Researcher: This minibinder, 67 residues long, covers an aromatic-rich surface of an N-acetyltransferase, spread across loops, strands and a helical stretch.

Target sequence: MGLKIRKVTKDDMDAFIKVYKSAYEGFEEYAYRKEKNIKQYFKWLMKRDEEGFFVAEIDGKIAGFVAADSTWYSFFDAEVGEIHEIVVLKEYKGRGIGKKLMEVAENYLKSKGYSIIELWVGEKNHVAKKFYEKLGYVAEEQYGIWIRMVKKL

Starting binder: GEEYKPAFEYQGSKFQFNALQTAYNKLLKRGKGEEAPALILEVGKVLAENADSDMEELLDLAEEVIR

The predicted pose of the binder on its target:
Amino acid sequence: MGLKIRKVTKDDMDAFIKVYKSAYEGFEEYAYRKEKNIKQYFKWLMKRDEEGFFVAEIDGKIAGFVAADSTWYSFFDAEVGEIHEIVVLKEYKGRGIGKKLMEVAENYLKSKGYSIIELWVGEKNHVAKKFYEKLGYVAEEQYGIWIRMVKKL
Amino acid sequence: GEEYKPAFEYQGSKFQFNALQTAYNKLLKRGKGEEAPALILEVGKVLAENADSDMEELLDLAEEVIR
Repeated sequence: MGLKIRKVTKDDMDAFIKVYKSAYEGFEEYAYRKEKNIKQYFKWLMKRDEEGFFVAEIDGKIAGFVAADSTWYSFFDAEVGEIHEIVVLKEYKGRGIGKKLMEVAENYLKSKGYSIIELWVGEKNHVAKKFYEKLGYVAEEQYGIWIRMVKKL
Repeated sequence: GEEYKPAFEYQGSKFQFNALQTAYNKLLKRGKGEEAPALILEVGKVLAENADSDMEELLDLAEEVIR
């Protein structure tokens, strides 16, 4: 399996939209739905921390994305690294791609001096919650429909 | 932050949550930590009144509140 992980560029927008829609099938209440808004989200992620935005390719095909942010301030903690998004194309789930993307994002944030990583997951997205739990994230807070999960590196 | 946490009984859509968090980040980066609890409550109200807006519109509305 020819897995490559590289930095995202502006040319990855259309692929991001496709992967994003695929990843949130069945969980649309936790996602942007209109293509226009997914484009805005992609641009926002690029603007937040371009160096922390990564894409996975399998044999030249885009399979997933992860977006880290090394300049984020949490509501609850002053100095955490943030993972804003992780999406894997549905047909590529179960192959360890999400785990590898998370490792790259976590290593990036560690390289920026963070020892704590935060992410937010929809309260009914039990699949994603279990995925994060297996990676060492622990639910610590809830804010409306969003669960805050934290990992100490 | 402590007072800030209890003020959010509803979370709204992902757009509203993202815009609220972004506004909070801007306030802290601008050195306005003391003002943040009150301003974020105001941002929350404005965002709730504009639930049909897209992400860019919500970010702009939040910026007008915290400017």

How do they meet?

Modeller: The binder's helix 2 lies against target Y32, W44, W72, F75 and W146. Helix 1 reaches target F75 and Y143, while helix 4 sits by target Q40. All structures and binding effects here are computed predictions, not laboratory measurements.

Researcher: What does Q21M do? In helix 2, the glutamine rests against target W72 and F75.

Modeller: The predicted effect is neutral, so the start remains the running best. Methionine keeps only target W72. Elsewhere, binder Y24 gains a hydrogen bond to the target backbone, while binder N18 and E56 lose their contacts. Another long, flexible side chain seems acceptable here.

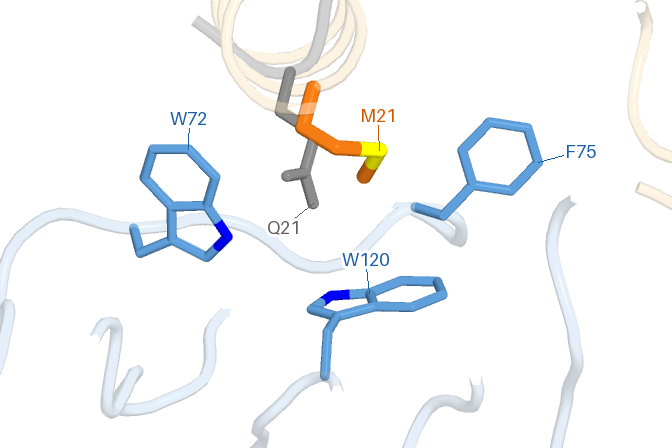
Q21M, with the old side chain gray, the new one orange, and target W72, F75 and W120 blue. Only one of the repeated predictions is pictured each time, with dashes for its possible hydrogen bonds; the discussion ignores those that don't recur across predictions.

Researcher: And Y24F, on the same helix, where tyrosine lies against target S74 and F75?

Modeller: It ranks about the same and is set aside. Phenylalanine keeps both contacts, suggesting that the hydroxyl adds little.

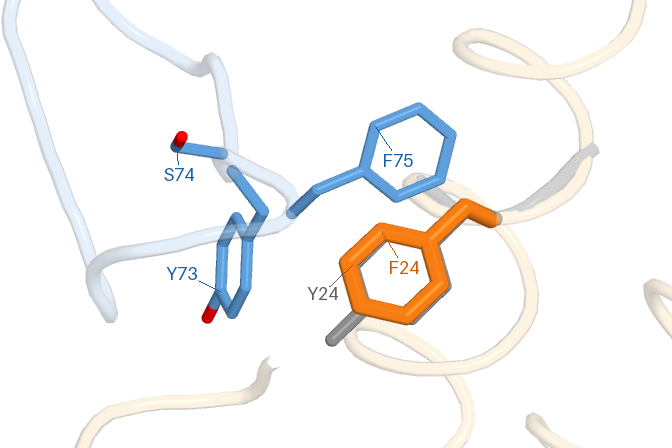
Y24F beside target Y73, S74 and F75.

Researcher: Take K5L, F8W, Q11F and N18A together. Binder K5 has no steady contact, F8 meets target Y143, Q11 grazes target G144, and N18 touches target W44.

Modeller: This design ranks worse and cannot be placed reliably on the target. Added aromatic bulk or lost packing might be responsible, but no mutation can be singled out.

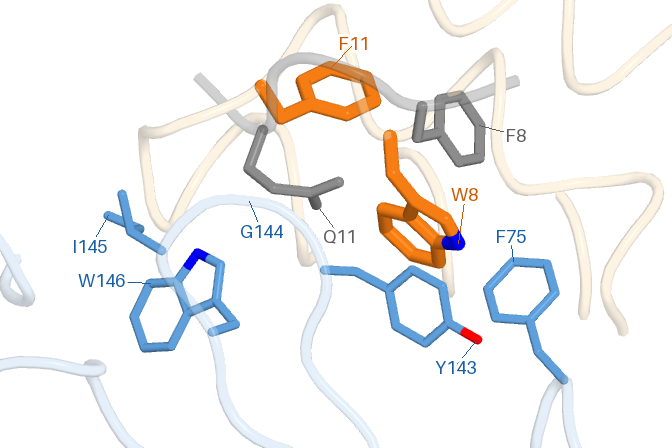
F8W and Q11F near target F75, Y143, G144 and W146.

Researcher: What about Q21H, replacing the glutamine against target W72 and F75?

Modeller: It is predicted to weaken binding, and the bound arrangement becomes uncertain. A shorter, rigid ring may fit poorly where glutamine or methionine can bend.

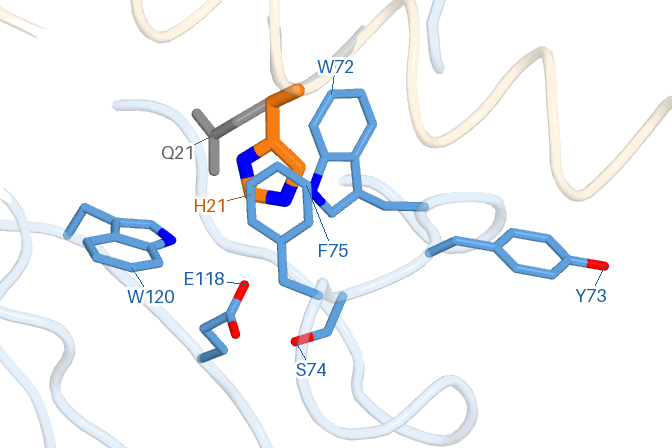
Q21H with target W72, Y73, F75 and W120.

Researcher: E56D shortens a helix 4 side chain that touches and hydrogen-bonds to target Q40. Does that matter?

Modeller: The ranking is essentially unchanged, and glutamate stays. Aspartate makes the same contacts, so the extra reach appears unnecessary.

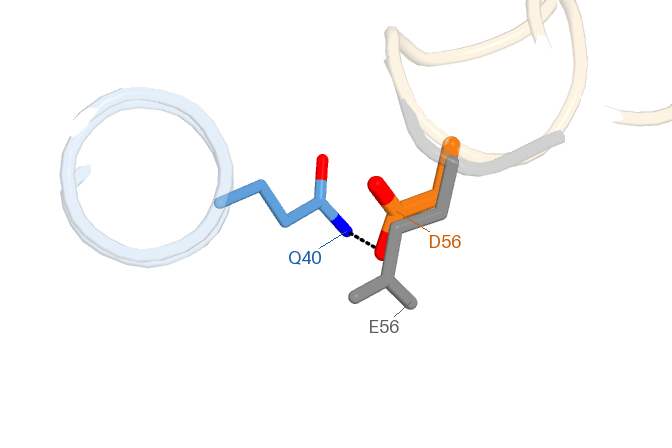
E56D beside target Q40.

Researcher: How about T22S, where the helix 2 threonine only brushes target W44 and W72?

Modeller: It is a comparable predicted binder and is not kept. Serine brushes the same rings, and binder K5 picks up target Y143. The threonine methyl probably contributes little.

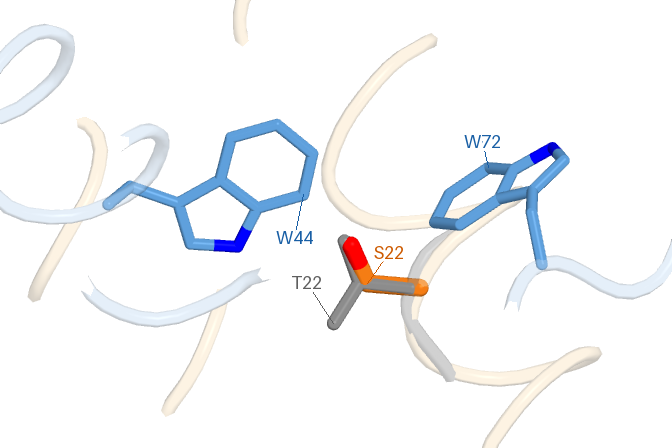
T22S near target W44 and W72.

Researcher: Consider Q11K, Q21R, Y24F and L28M. In order, the old residues graze target G144, meet target W72 and F75, cover target S74 and F75, and touch target Y73.

Modeller: Their combined predicted effect is neutral, so none carries forward. Binder K11 has no steady partner, R21 keeps both rings and adds a salt bridge to target E82, F24 adds target Y73, and M28 retains that tyrosine. Any benefit may be offset by the cost of burying charge, or by another mutation.

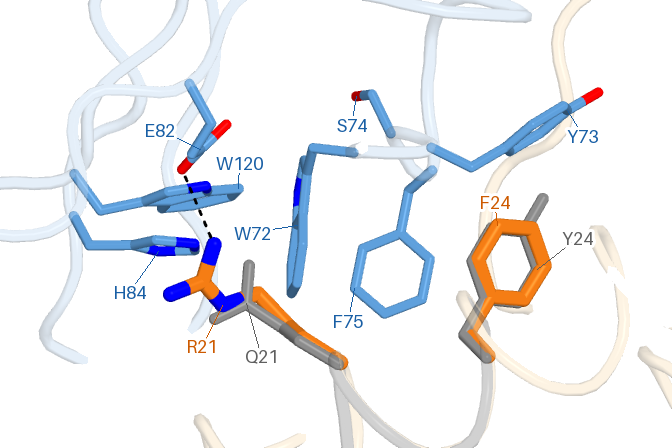
Q21R and Y24F with target W72, Y73, F75 and E82.

Researcher: And Q21P, at that same site against target W72 and F75?

Modeller: The predicted effect is negative, with no dependable placement of the binder. Proline lacks both a long side chain and a backbone amide hydrogen, so it may lose packing and distort helix 2.

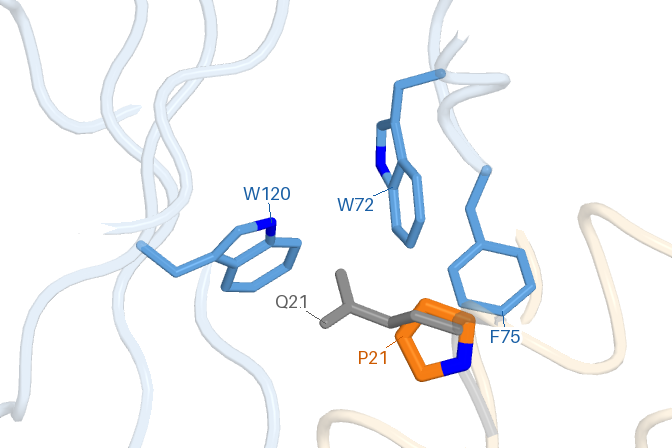
Q21P near target W72, F75 and W120.

Researcher: What of F8I, K14Q, D54T and L59I? Binder F8 touches target Y143. Binder K14 nestles among target Y30, A31, Y32, Y41 and W146 and forms a salt bridge with target E85. Binder D54 pairs with target K36, while binder L59 has no steady contact.

Modeller: This is a poorer predicted binder than the start, and its contacts cannot be read with confidence. Removing the enclosed lysine is a plausible cause, though the other mutations could contribute.

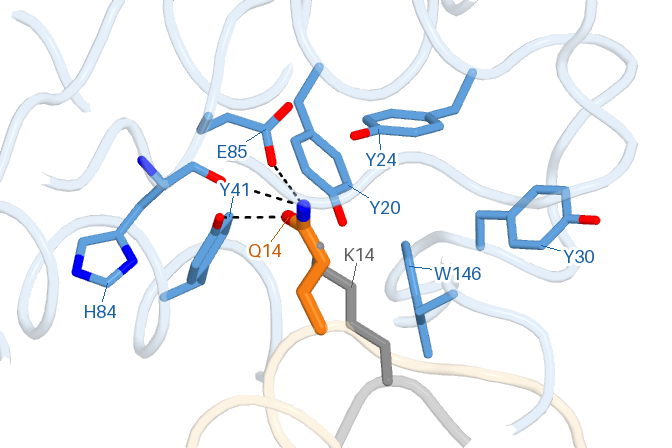
K14Q among target Y30, Y41, E85 and W146.

Researcher: Q11I changes the binder loop residue that grazes target G144. What happens?

Modeller: It ranks far better and becomes the running best. Isoleucine makes no steady contact itself, so its own packing does not explain the gain. Instead, the backbone of binder G1 hydrogen-bonds to target F75 and Y143, and binder K5 settles against that tyrosine. Binder K14 loses its salt bridge and binder E56 its hydrogen bond. The branched side chain may shape the loop so that helix 1 sits better.

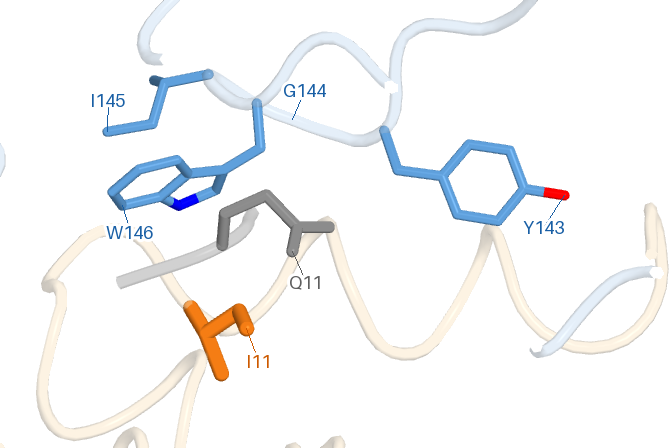
Q11I near target Y143, G144, I145 and W146.

Researcher: With I11 in the binder, what does F15E do? The helix 2 phenylalanine lies against target Y32 and N37.

Modeller: It is predicted to strengthen binding and carries forward. Glutamate still touches target Y32 and now hydrogen-bonds to target N37. That amide probably prefers a polar partner to a phenyl ring.

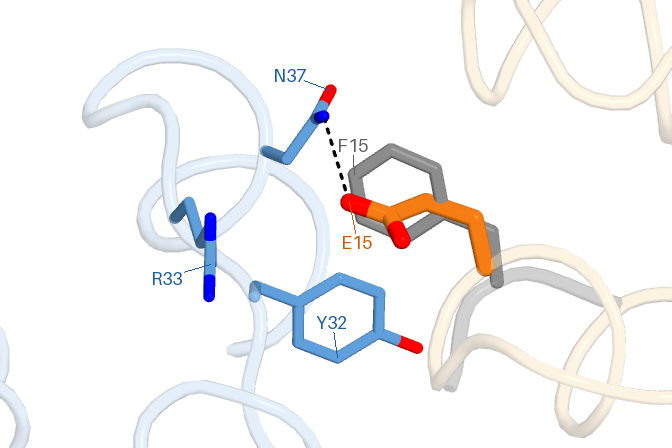
F15E beside target Y32, R33 and N37.

Researcher: Now E9D, E15H, K29G and D54E. Binder E9 has no steady contact, E15 engages target Y32 and N37, K29 now just skims target Y73, and D54 pairs with target K36.

Modeller: The design ranks worse and is dropped. Binder D9, H15 and G29 behave much like their predecessors, while E54 switches to a salt bridge with target K34 and a hydrogen bond with target N37. These contacts do not explain the decline. Glycine might destabilize helix 2, but its effect is not isolated.

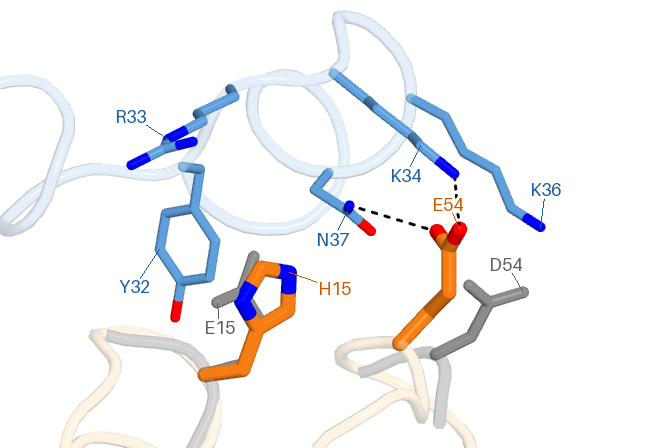
D54E and E15H with target Y32, K34, K36 and N37.

Researcher: What about K5M in helix 1? In the running best, the lysine leans on target Y143 and forms a salt bridge with target E141.

Modeller: Binding is predicted to weaken, so lysine stays. Methionine touches both target residues but cannot pair charges, which suggests that the salt bridge matters.

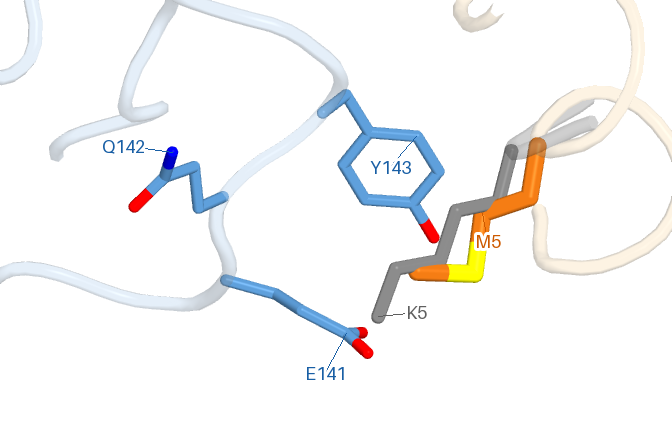
K5M beside target E141, Q142 and Y143.

Researcher: And M55F, where the helix 4 methionine currently contacts target Y32, N37 and Q40?

Modeller: The predicted effect is positive, making this the running best. Phenylalanine keeps those contacts and reaches target Y41 and W44, while its backbone hydrogen-bonds to target N37 and Q40. Binder D54 also engages target Q40, although binder F8 loses target W120. A broad ring likely fills this aromatic patch more fully.

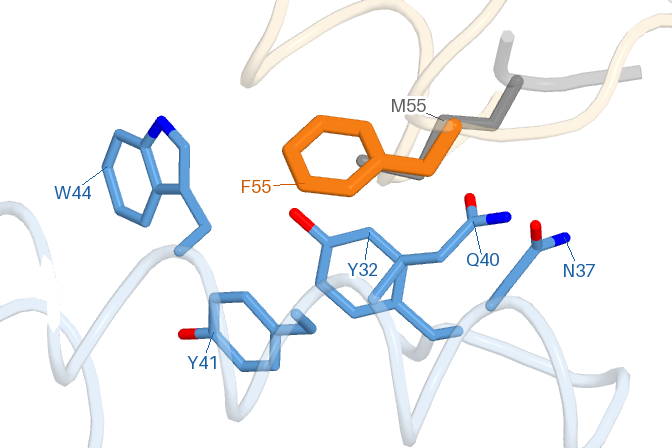
M55F among target Y32, N37, Q40, Y41 and W44.

Researcher: How do Y24H, N25S, D54S and E56K fare? Binder Y24 covers target Y73, S74 and F75, and binder N25 meets target W72 and Y73; each hydrogen-bonds to that loop's backbone. Binder D54 engages target K36 and Q40, and binder E56 also touches that glutamine.

Modeller: Together they give a better predicted binder, and all are kept. Binder H24 retains the packing but hydrogen-bonds to target D77 instead, and binder Y4 bonds there too. Binder S25 keeps target W72 and the backbone bond, S54 loses its salt bridge and makes only light contact, and K56 preserves the packing and backbone bond to target Q40. The new bonds to target D77 may outweigh the losses, but no single mutation earns the credit.

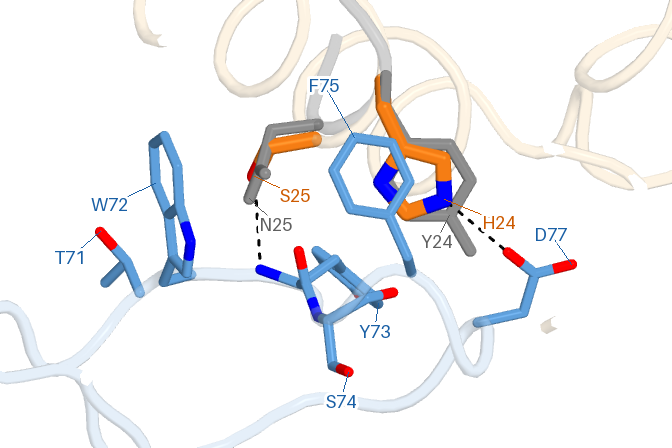
Y24H and N25S along target W72, Y73, S74, F75 and D77.

Researcher: What does F8V do in helix 1, where the ring now rests on target F75 and Y143?

Modeller: It ranks about level with the running best, so phenylalanine remains. Valine keeps both contacts, though binder I11 loses one it has by now formed with target W146. A smaller hydrophobic side chain appears sufficient.

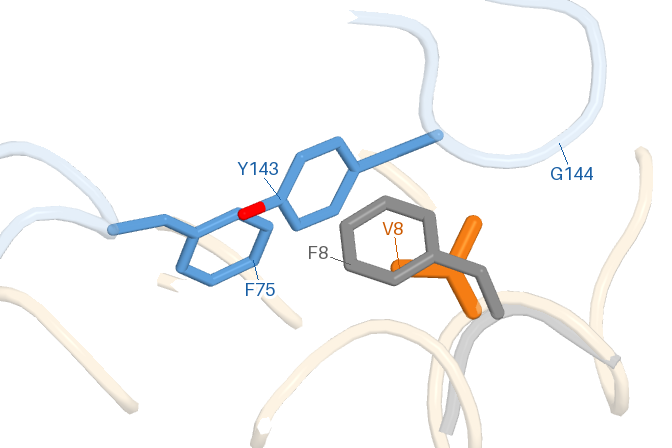
F8V near target F75, Y143 and G144.

Researcher: Which design is best overall?

Modeller: The one carrying Q11I, F15E, Y24H, N25S, D54S, M55F and E56K. It ranks far better than the start, and its interface is predicted with confidence.

Its sequence: GEEYKPAFEYIGSKEQFNALQTAHSKLLKRGKGEEAPALILEVGKVLAENADSSFKELLDLAEEVIR

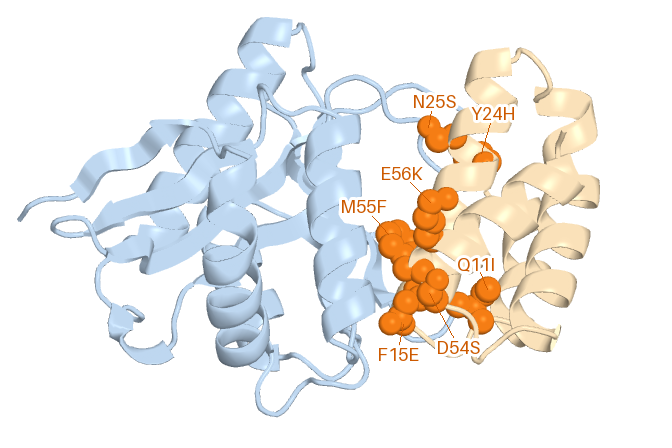
The final complex, with the target pale blue, the binder pale orange, and side chains that differ from the start as orange spheres.

Researcher: What does this target want from a binder?

Modeller: The predictions favor packing against its aromatic rings, with polar partners alongside. Binder K14, F17 and Q21 anchor helix 2 against target Y32, W146, W120, W72 and F75. Within the binder, they favor isoleucine at loop position 11, an aromatic ring at 55, glutamate at 15 for target N37, and lysine at 5 for target E141. Histidine at binder position 24 suits the loop around target D77, though it is assessed only in combination.

Binder positions 8, 22 and 56 appear to tolerate some smaller side chains. Position 21 seems to need a long, flexible one, and the predictions argue against histidine or proline there, and against trading the charge at position 5 for packing alone.